User: What is the target, and where does the binder sit?

Expert: It is a polymerase nucleotidyl transferase domain-containing protein from Candidatus Moranbacteria, possibly just one domain of it. The site spans its N-terminus, a helix and a neighboring strand.

User: Here are the sequences.

Target: MTKIQGLENYKSVEIQNTILSHIDYLREHFYLEDLDFSIQGIIPFGSRILGFPGRESDLDIKIQYIGSAREDDLFNALNNKKTRLNIEDIEVDFYPEKILTNC

Starting minibinder: SSPRERRSRRFVREFMAELGEDVDLMAARGVTMIRFPDEDGDTADLIVNPDGSASVVASSPLLDAMLNAHVPAFNEAMRRAQ

Modelled complex:
């Protein structure tokens, strides 16, 4: 059901599980355990959503979260070149966005 | 019907077919919102409410109307299964 160009044959839960399991793995193994964040939203965006990517285009994913982690710290942790997520050779770029659970 | 209308109907069928799995995963992981893009650049936002029910908001009036014709029955079925 996902209409992400290059990943059209995957179910939404497969994409979600891949993203969430990857972040769990980073949390357990790559120094994210000191960052306080809880994922609340997953928002694909960018050229692969609009149907006009280049063959080398990344998949852009906004990650909405709550917690005390600074956005810059989480961005660097999620997008480390040594641990970057690929889905079918498509690199995933994460864009954390801190939100509030209430006013 | 137009080609866009047919694509939207297909999107809605596929969205509704996967909805239970999506809601279950979201609830298990504490995720409250996921955005689902369609082929035409419109979006459907799936929201899991505090009571466990699903809400959907779409960027096009047609897509929104079609999805919201089905979501109440999904919520009722889910409530009865608990």

How do they meet?

Expert: The binder's first helix lies along the target's N-terminus and helix, while its first strand pairs with the target's strand at Gln40 and Ile42. All structures and outcomes here are computational predictions, likely but not verified by measurement. Each step changes the binder and is compared with the current lead, initially the starting design.

User: What does p.Glu14Arg/p.Phe15Met do?

Expert: Glu14 touches target Met1 and forms a salt bridge with Lys3, while Phe15 grazes Met1. The pair is expected to reduce affinity sharply, and no reliable pose emerges. Arginine may repel target Lys3, though neither change is tested alone.

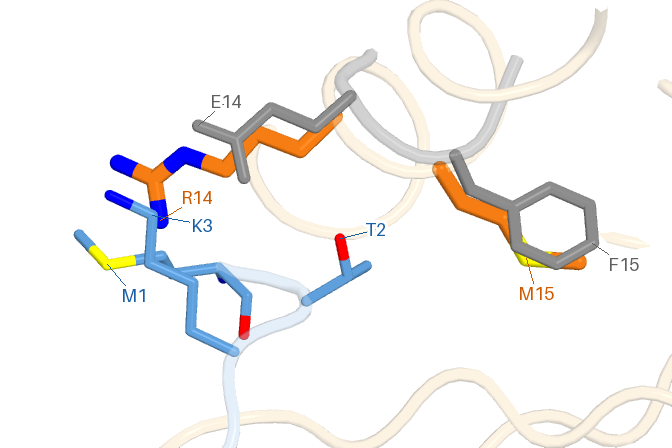
The p.Glu14Arg/p.Phe15Met changes near target Met1, Thr2 and Lys3, with old side chains gray, new ones orange and target residues blue. Throughout, dashed lines are the polar contacts of just the one model drawn; some don't hold up in repeat predictions, and the text doesn't count them.

User: What about p.Arg29Lys/p.Val31Thr?

Expert: Both residues rest against target Leu20, and Arg29 pairs with Asp24. These changes are predicted to destabilize the complex greatly, leaving its arrangement uncertain. Lysine keeps the charge but lacks arginine's flat tip, and threonine adds polarity beside a hydrophobic residue. Either could matter.

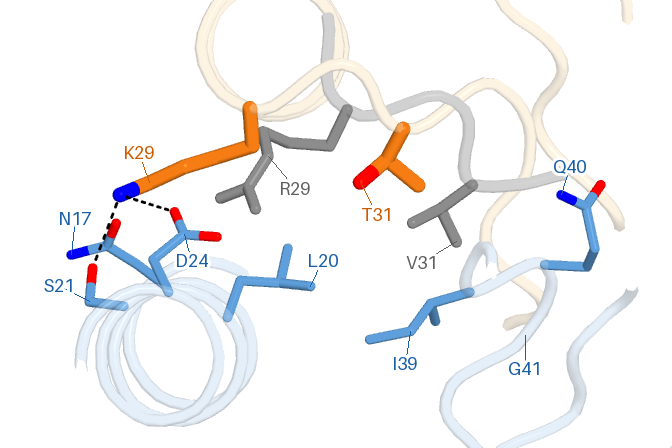
The p.Arg29Lys/p.Val31Thr changes near target Leu20, Asp24 and Ile39.

User: And p.Arg35Tyr?

Expert: Arg35 makes a backbone hydrogen bond with target Ile42 and lies against Ile43. Tyrosine is expected to reduce affinity severely, with no dependable pose. A rigid ring may fit beside the paired strands less easily than a flexible chain.

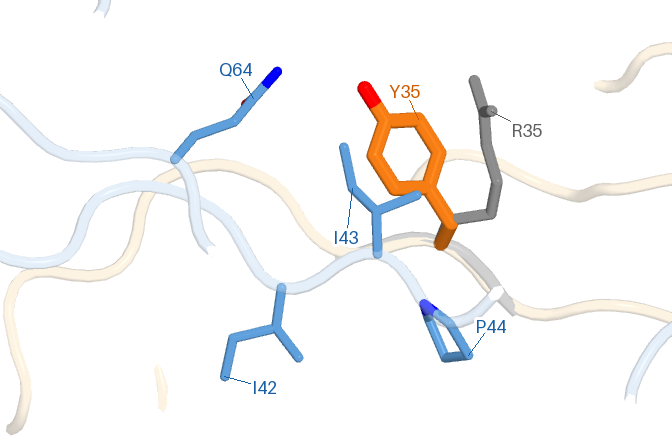
The p.Arg35Tyr variant, overlaid on the earlier pose, near target Ile42, Ile43 and Pro44.

User: How does p.Glu18Ile/p.Leu25Gln fare?

Expert: Glu18 hydrogen-bonds to the backbone of target Met1 and Ser12, and Leu25 contacts Val13, Gln16 and Asn17. Together the changes are predicted to destabilize the complex heavily, and the binder cannot be placed reliably. Isoleucine's side chain cannot hydrogen-bond and glutamine is less hydrophobic, so both could contribute.

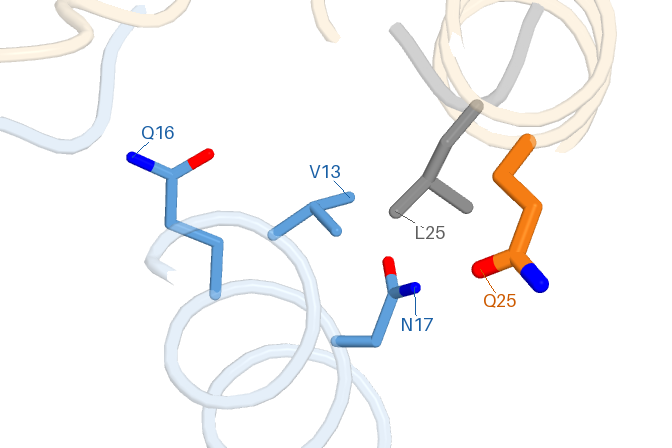
The p.Leu25Gln change near target Val13, Gln16 and Asn17.

User: What happens with p.Glu21Ile/p.Gly30Arg/p.Arg35Leu?

Expert: Glu21 forms a salt bridge with target Lys11, Gly30's backbone bonds to Gln40, and Arg35 lies on Ile43. The trio is expected to reduce affinity drastically and gives no trustworthy pose. Losing glycine's flexibility or arginine's reach may matter, but the effects cannot be separated.

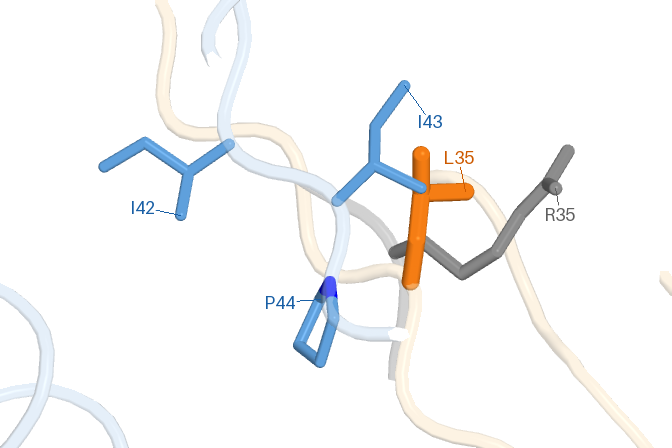
The p.Arg35Leu change, overlaid on the earlier pose, near target Ile42, Ile43 and Pro44.

User: And p.Arg29Met alone?

Expert: Arg29 spans target Leu20 and Asp24. Methionine is predicted to destabilize the complex strongly, leaving the pose unresolved. It could plausibly cover Leu20, but offers neither a flat surface nor a polar tip beside Asp24.

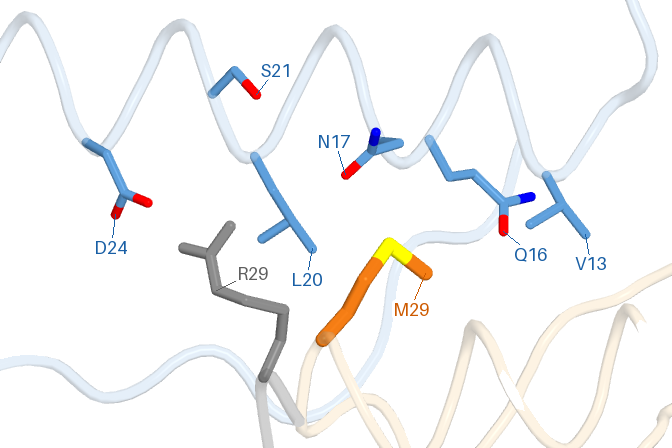
The p.Arg29Met change near target Asn17, Leu20, Ser21 and Asp24.

User: What about p.Arg29Glu/p.Arg35Gln?

Expert: These arginines contact the target's helix at Leu20 and Asp24 and its strand at Ile42 and Ile43, respectively. Replacing both is expected to reduce affinity steeply, without a clear pose. Glu29 may repel target Asp24, although Gln35 could also be responsible.

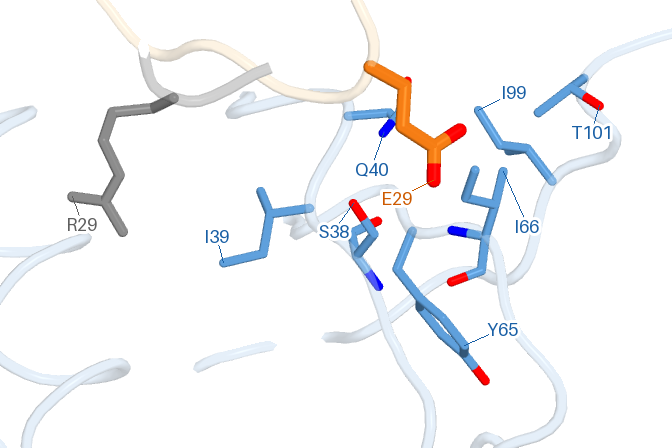
The p.Arg29Glu change, overlaid on the earlier pose, with target Ser38, Ile39 and Gln40.

User: What does p.Glu39Tyr do?

Expert: Glu39, in a loop, only brushes target Lys3. The change is predicted to destabilize the complex substantially. Tyr39 reaches target Thr2, but binder Glu14 loses its salt bridge to Lys3, and Glu18 its bond to Met1. The ring may disturb the target's N-terminus.

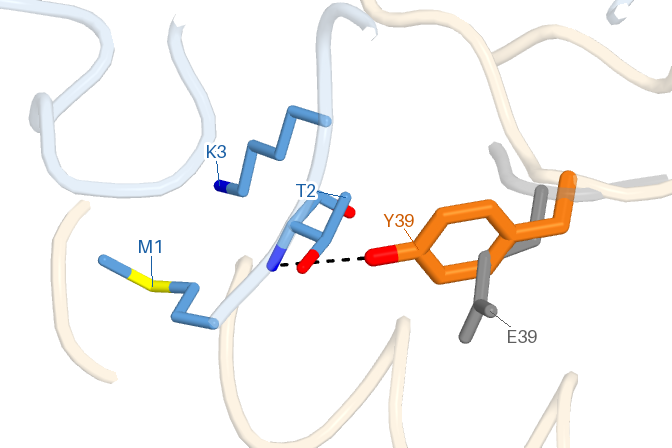
The p.Glu39Tyr change near target Met1, Thr2 and Lys3.

User: And p.Val31Ser?

Expert: Val31 sits against target Leu20. Serine is expected to reduce affinity greatly, and no convincing pose remains. A small polar side chain probably covers this hydrophobic spot poorly.

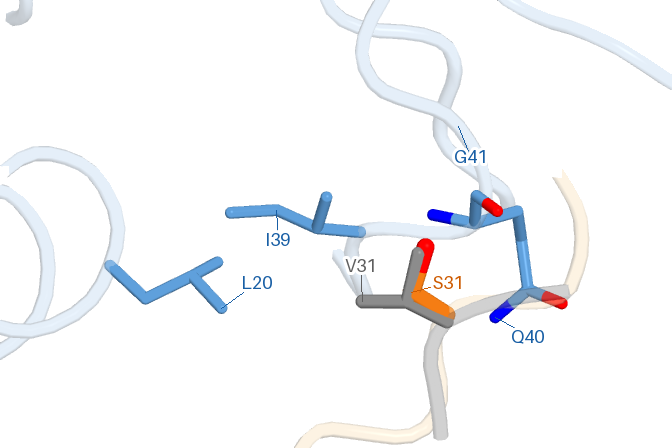
The p.Val31Ser variant, overlaid on the earlier pose, near target Leu20, Ile39 and Gln40.

User: How about p.Asp22Glu/p.Arg35Tyr?

Expert: Asp22 hydrogen-bonds to target Ser12 and Gln16, while Arg35 contacts Ile42 and Ile43. This pair is predicted to destabilize the complex severely, with the placement unclear. Tyr35 does that alone, so little can be inferred about Glu22.

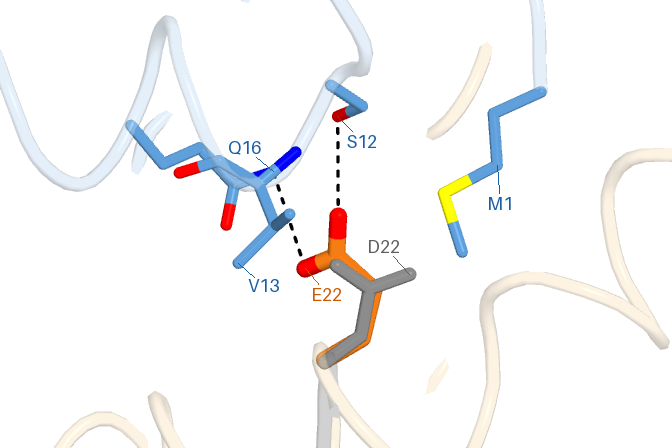
The p.Asp22Glu change near target Ser12, Val13 and Gln16.

User: What happens with p.Glu14Asp/p.Glu21Leu/p.Pro37Tyr?

Expert: The two glutamates pair with target Lys3 and Lys11, and Pro37 touches Ile49. The combination is expected to enhance affinity and becomes the current lead. Both salt bridges disappear, with Asp14 just grazing target Met1 and Leu21 grazing Val13. Tyr37, however, contacts target Thr2, Pro44, Ile49 and Leu50, and hydrogen-bonds to Thr2 and the Pro44 backbone. That may outweigh the losses, though this step cannot assign credit.

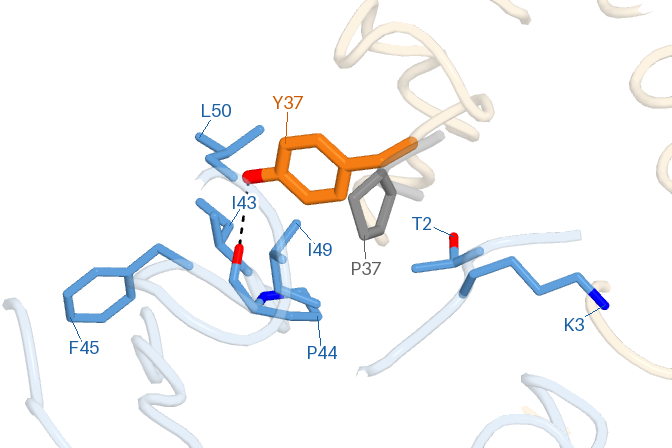
The p.Pro37Tyr change near target Thr2, Pro44, Ile49 and Leu50.

User: And p.Arg29Tyr/p.Met33Phe on that design?

Expert: Arg29 now bonds to target Asn17 and Ser21 besides contacting Leu20 and Asp24. Met33 pairs with the target's strand and touches Ile43. The changes are predicted to stabilize the complex, so both carry forward. Tyr29 lies against target Leu20 and Asp24, Phe33 keeps the backbone pairing and adds Gly41, and binder Val31 gains target Ile39. Broader packing may compensate for the lost salt bridge, though neither ring is tested alone.

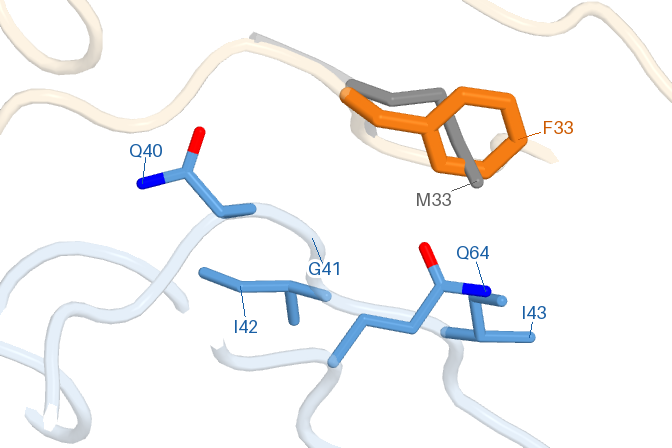
The p.Met33Phe change near target Gln40, Gly41, Ile42 and Ile43.

User: What about p.Asp14Ile?

Expert: Asp14 rests against target Met1. Isoleucine is expected to reduce affinity sharply and yields no reliable pose. An acidic residue may suit the positively charged surroundings of target Lys3 even without a direct salt bridge.

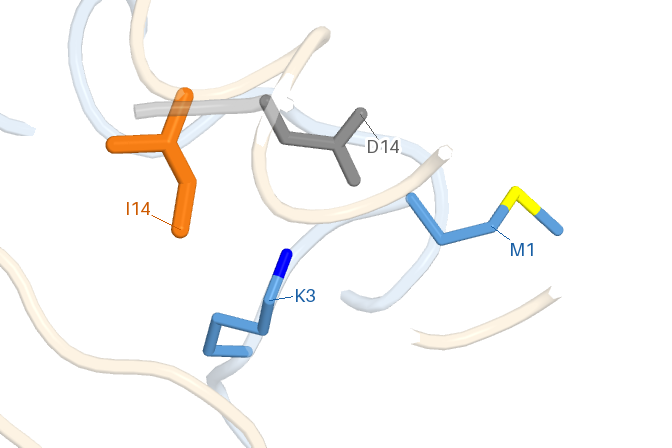
The p.Asp14Ile change near target Met1 and Lys3.

User: What does the reversion p.Tyr37Pro show?

Expert: Tyr37 contacts target Thr2, Pro44 and Ile49, hydrogen-bonding to the first two. Restoring proline is predicted to destabilize the complex, so tyrosine stays. Pro37 touches target Thr2 and Ile49 but loses Pro44 and both hydrogen bonds. This isolates a contribution from tyrosine, probably through its reach and bonding ability.

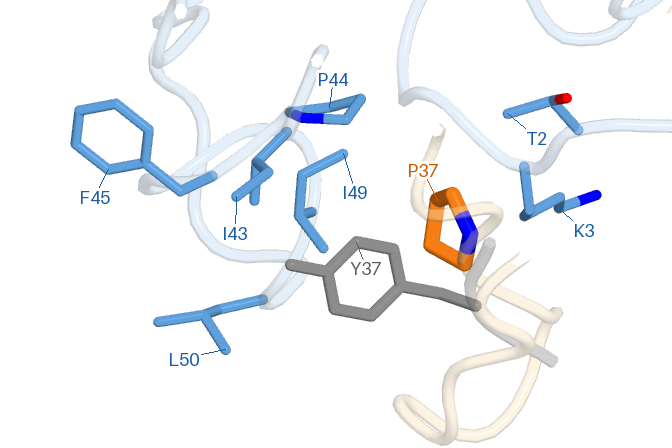
The p.Tyr37Pro change near target Thr2, Pro44 and Ile49.

User: And p.Asp14Glu/p.Leu25Phe/p.Tyr29Phe?

Expert: Asp14 touches target Met1, Leu25 nestles among Val13, Gln16, Asn17 and Leu20, and Tyr29 covers Leu20 and Asp24. A large reduction in affinity is expected, with no settled pose. Crowding at position 25 or losing the hydroxyl at 29 could explain it, but the cause is unresolved.

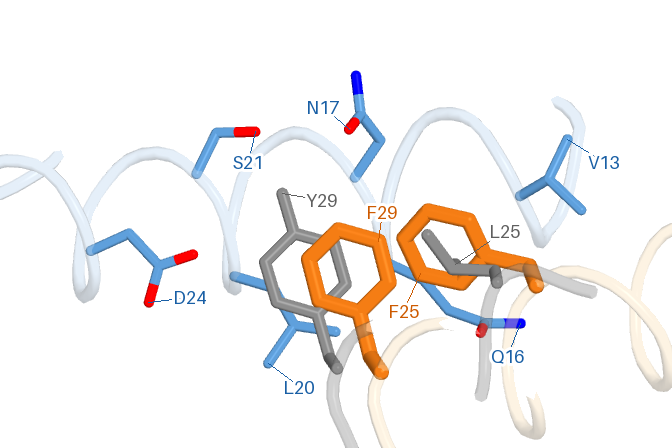
The p.Leu25Phe/p.Tyr29Phe changes near target Val13, Asn17, Leu20 and Asp24.

User: How does p.Asp22Leu fare?

Expert: In the current lead, Asp22 only skims target Met1, Val13 and Gln16. Leucine is expected to enhance affinity and is kept. Binder Leu22 and Leu21 now press against target Val13, while Glu18 and Leu25 give up that contact and Glu18 gains target Lys11 and Ser12. Replacing an underused charge with a hydrophobic group probably suits the valine.

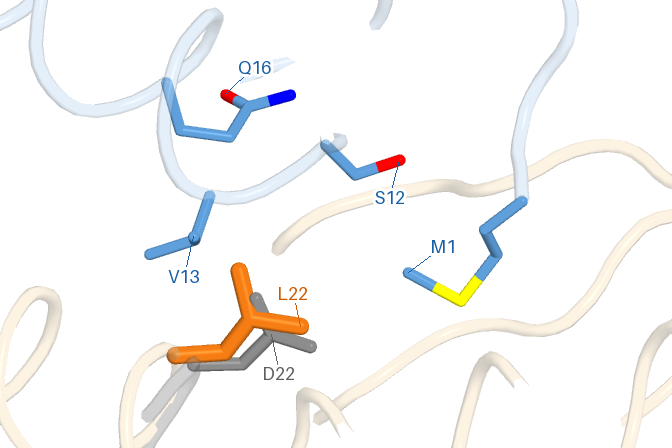
The p.Asp22Leu change near target Ser12, Val13 and Gln16.

User: What about p.Leu25Phe/p.Gly30Tyr?

Expert: Leu25 contacts target Gln16, Asn17 and Leu20, while Gly30 lightly touches Ile39 and Gln40. The pair is predicted to destabilize the complex markedly. Phe25 gains target Val13 but loses Gln16 and Leu20, Tyr30 adds little, and binder Glu18 and Leu21 shed contacts. The added bulk may shift the binder's helix, though either change could be responsible.

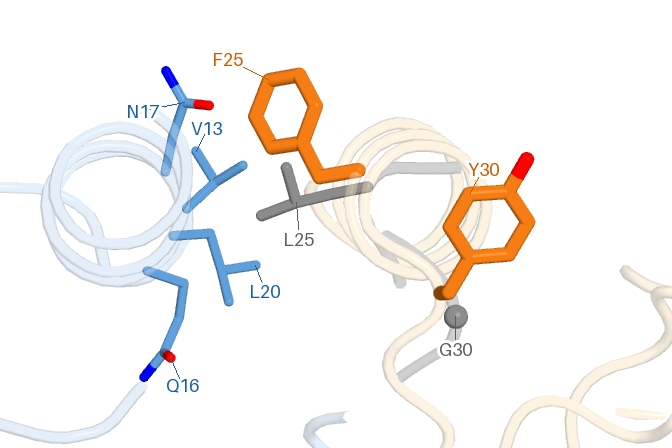
The p.Leu25Phe/p.Gly30Tyr changes with target Val13, Gln16, Asn17 and Leu20.

User: And p.Leu22Trp/p.Val31Phe?

Expert: Leu22 lies on target Val13, and Val31 fits among Leu20, Ile39 and Ile42. These changes are expected to reduce affinity greatly, and no credible pose emerges. One or both rings may be too large.

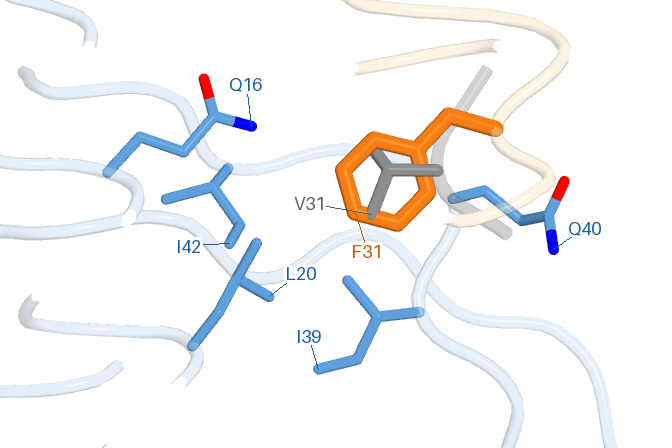
The p.Val31Phe change near target Leu20, Ile39 and Ile42.

User: Which design is best overall?

Expert: The one carrying p.Glu14Asp/p.Glu21Leu/p.Asp22Leu/p.Arg29Tyr/p.Met33Phe/p.Pro37Tyr. Together these are predicted to stabilize the complex greatly relative to the start, with a confidently modelled interface.

Its sequence is: SSPRERRSRRFVRDFMAELGLLVDLMAAYGVTFIRFYDEDGDTADLIVNPDGSASVVASSPLLDAMLNAHVPAFNEAMRRAQ

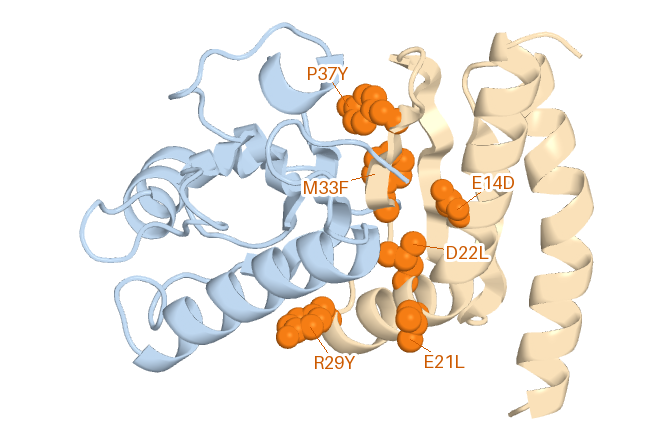
The whole final complex, with the target pale blue, the binder pale orange and side chains that differ from the start as orange spheres.

User: So what does this target want from a binder?

Expert: The predictions favor backbone pairing between binder residues 32, 33 and 35 and target Gln40 and Ile42, surrounded by well-fitted side chains. Binder Tyr37 supplies packing and hydrogen bonds around target Thr2, Pro44 and Ile49. Medium-sized hydrophobic residues suit the target's helix, with binder Leu21 and Leu22 on Val13, and Leu25 and Val31 on Leu20. Binder Tyr29 and Phe33 are favored as a pair, covering target Leu20 and Ile43.

The predictions also favor keeping an acid at binder position 14, Glu18 for bonding to the target's backbone, and Arg35 along the strand. They disfavor isoleucine at 14, methionine at 29, serine at 31 and tyrosine at 35 or 39. Large rings at 22, 25, 30 and 31 also look risky, although that evidence comes only from combined changes.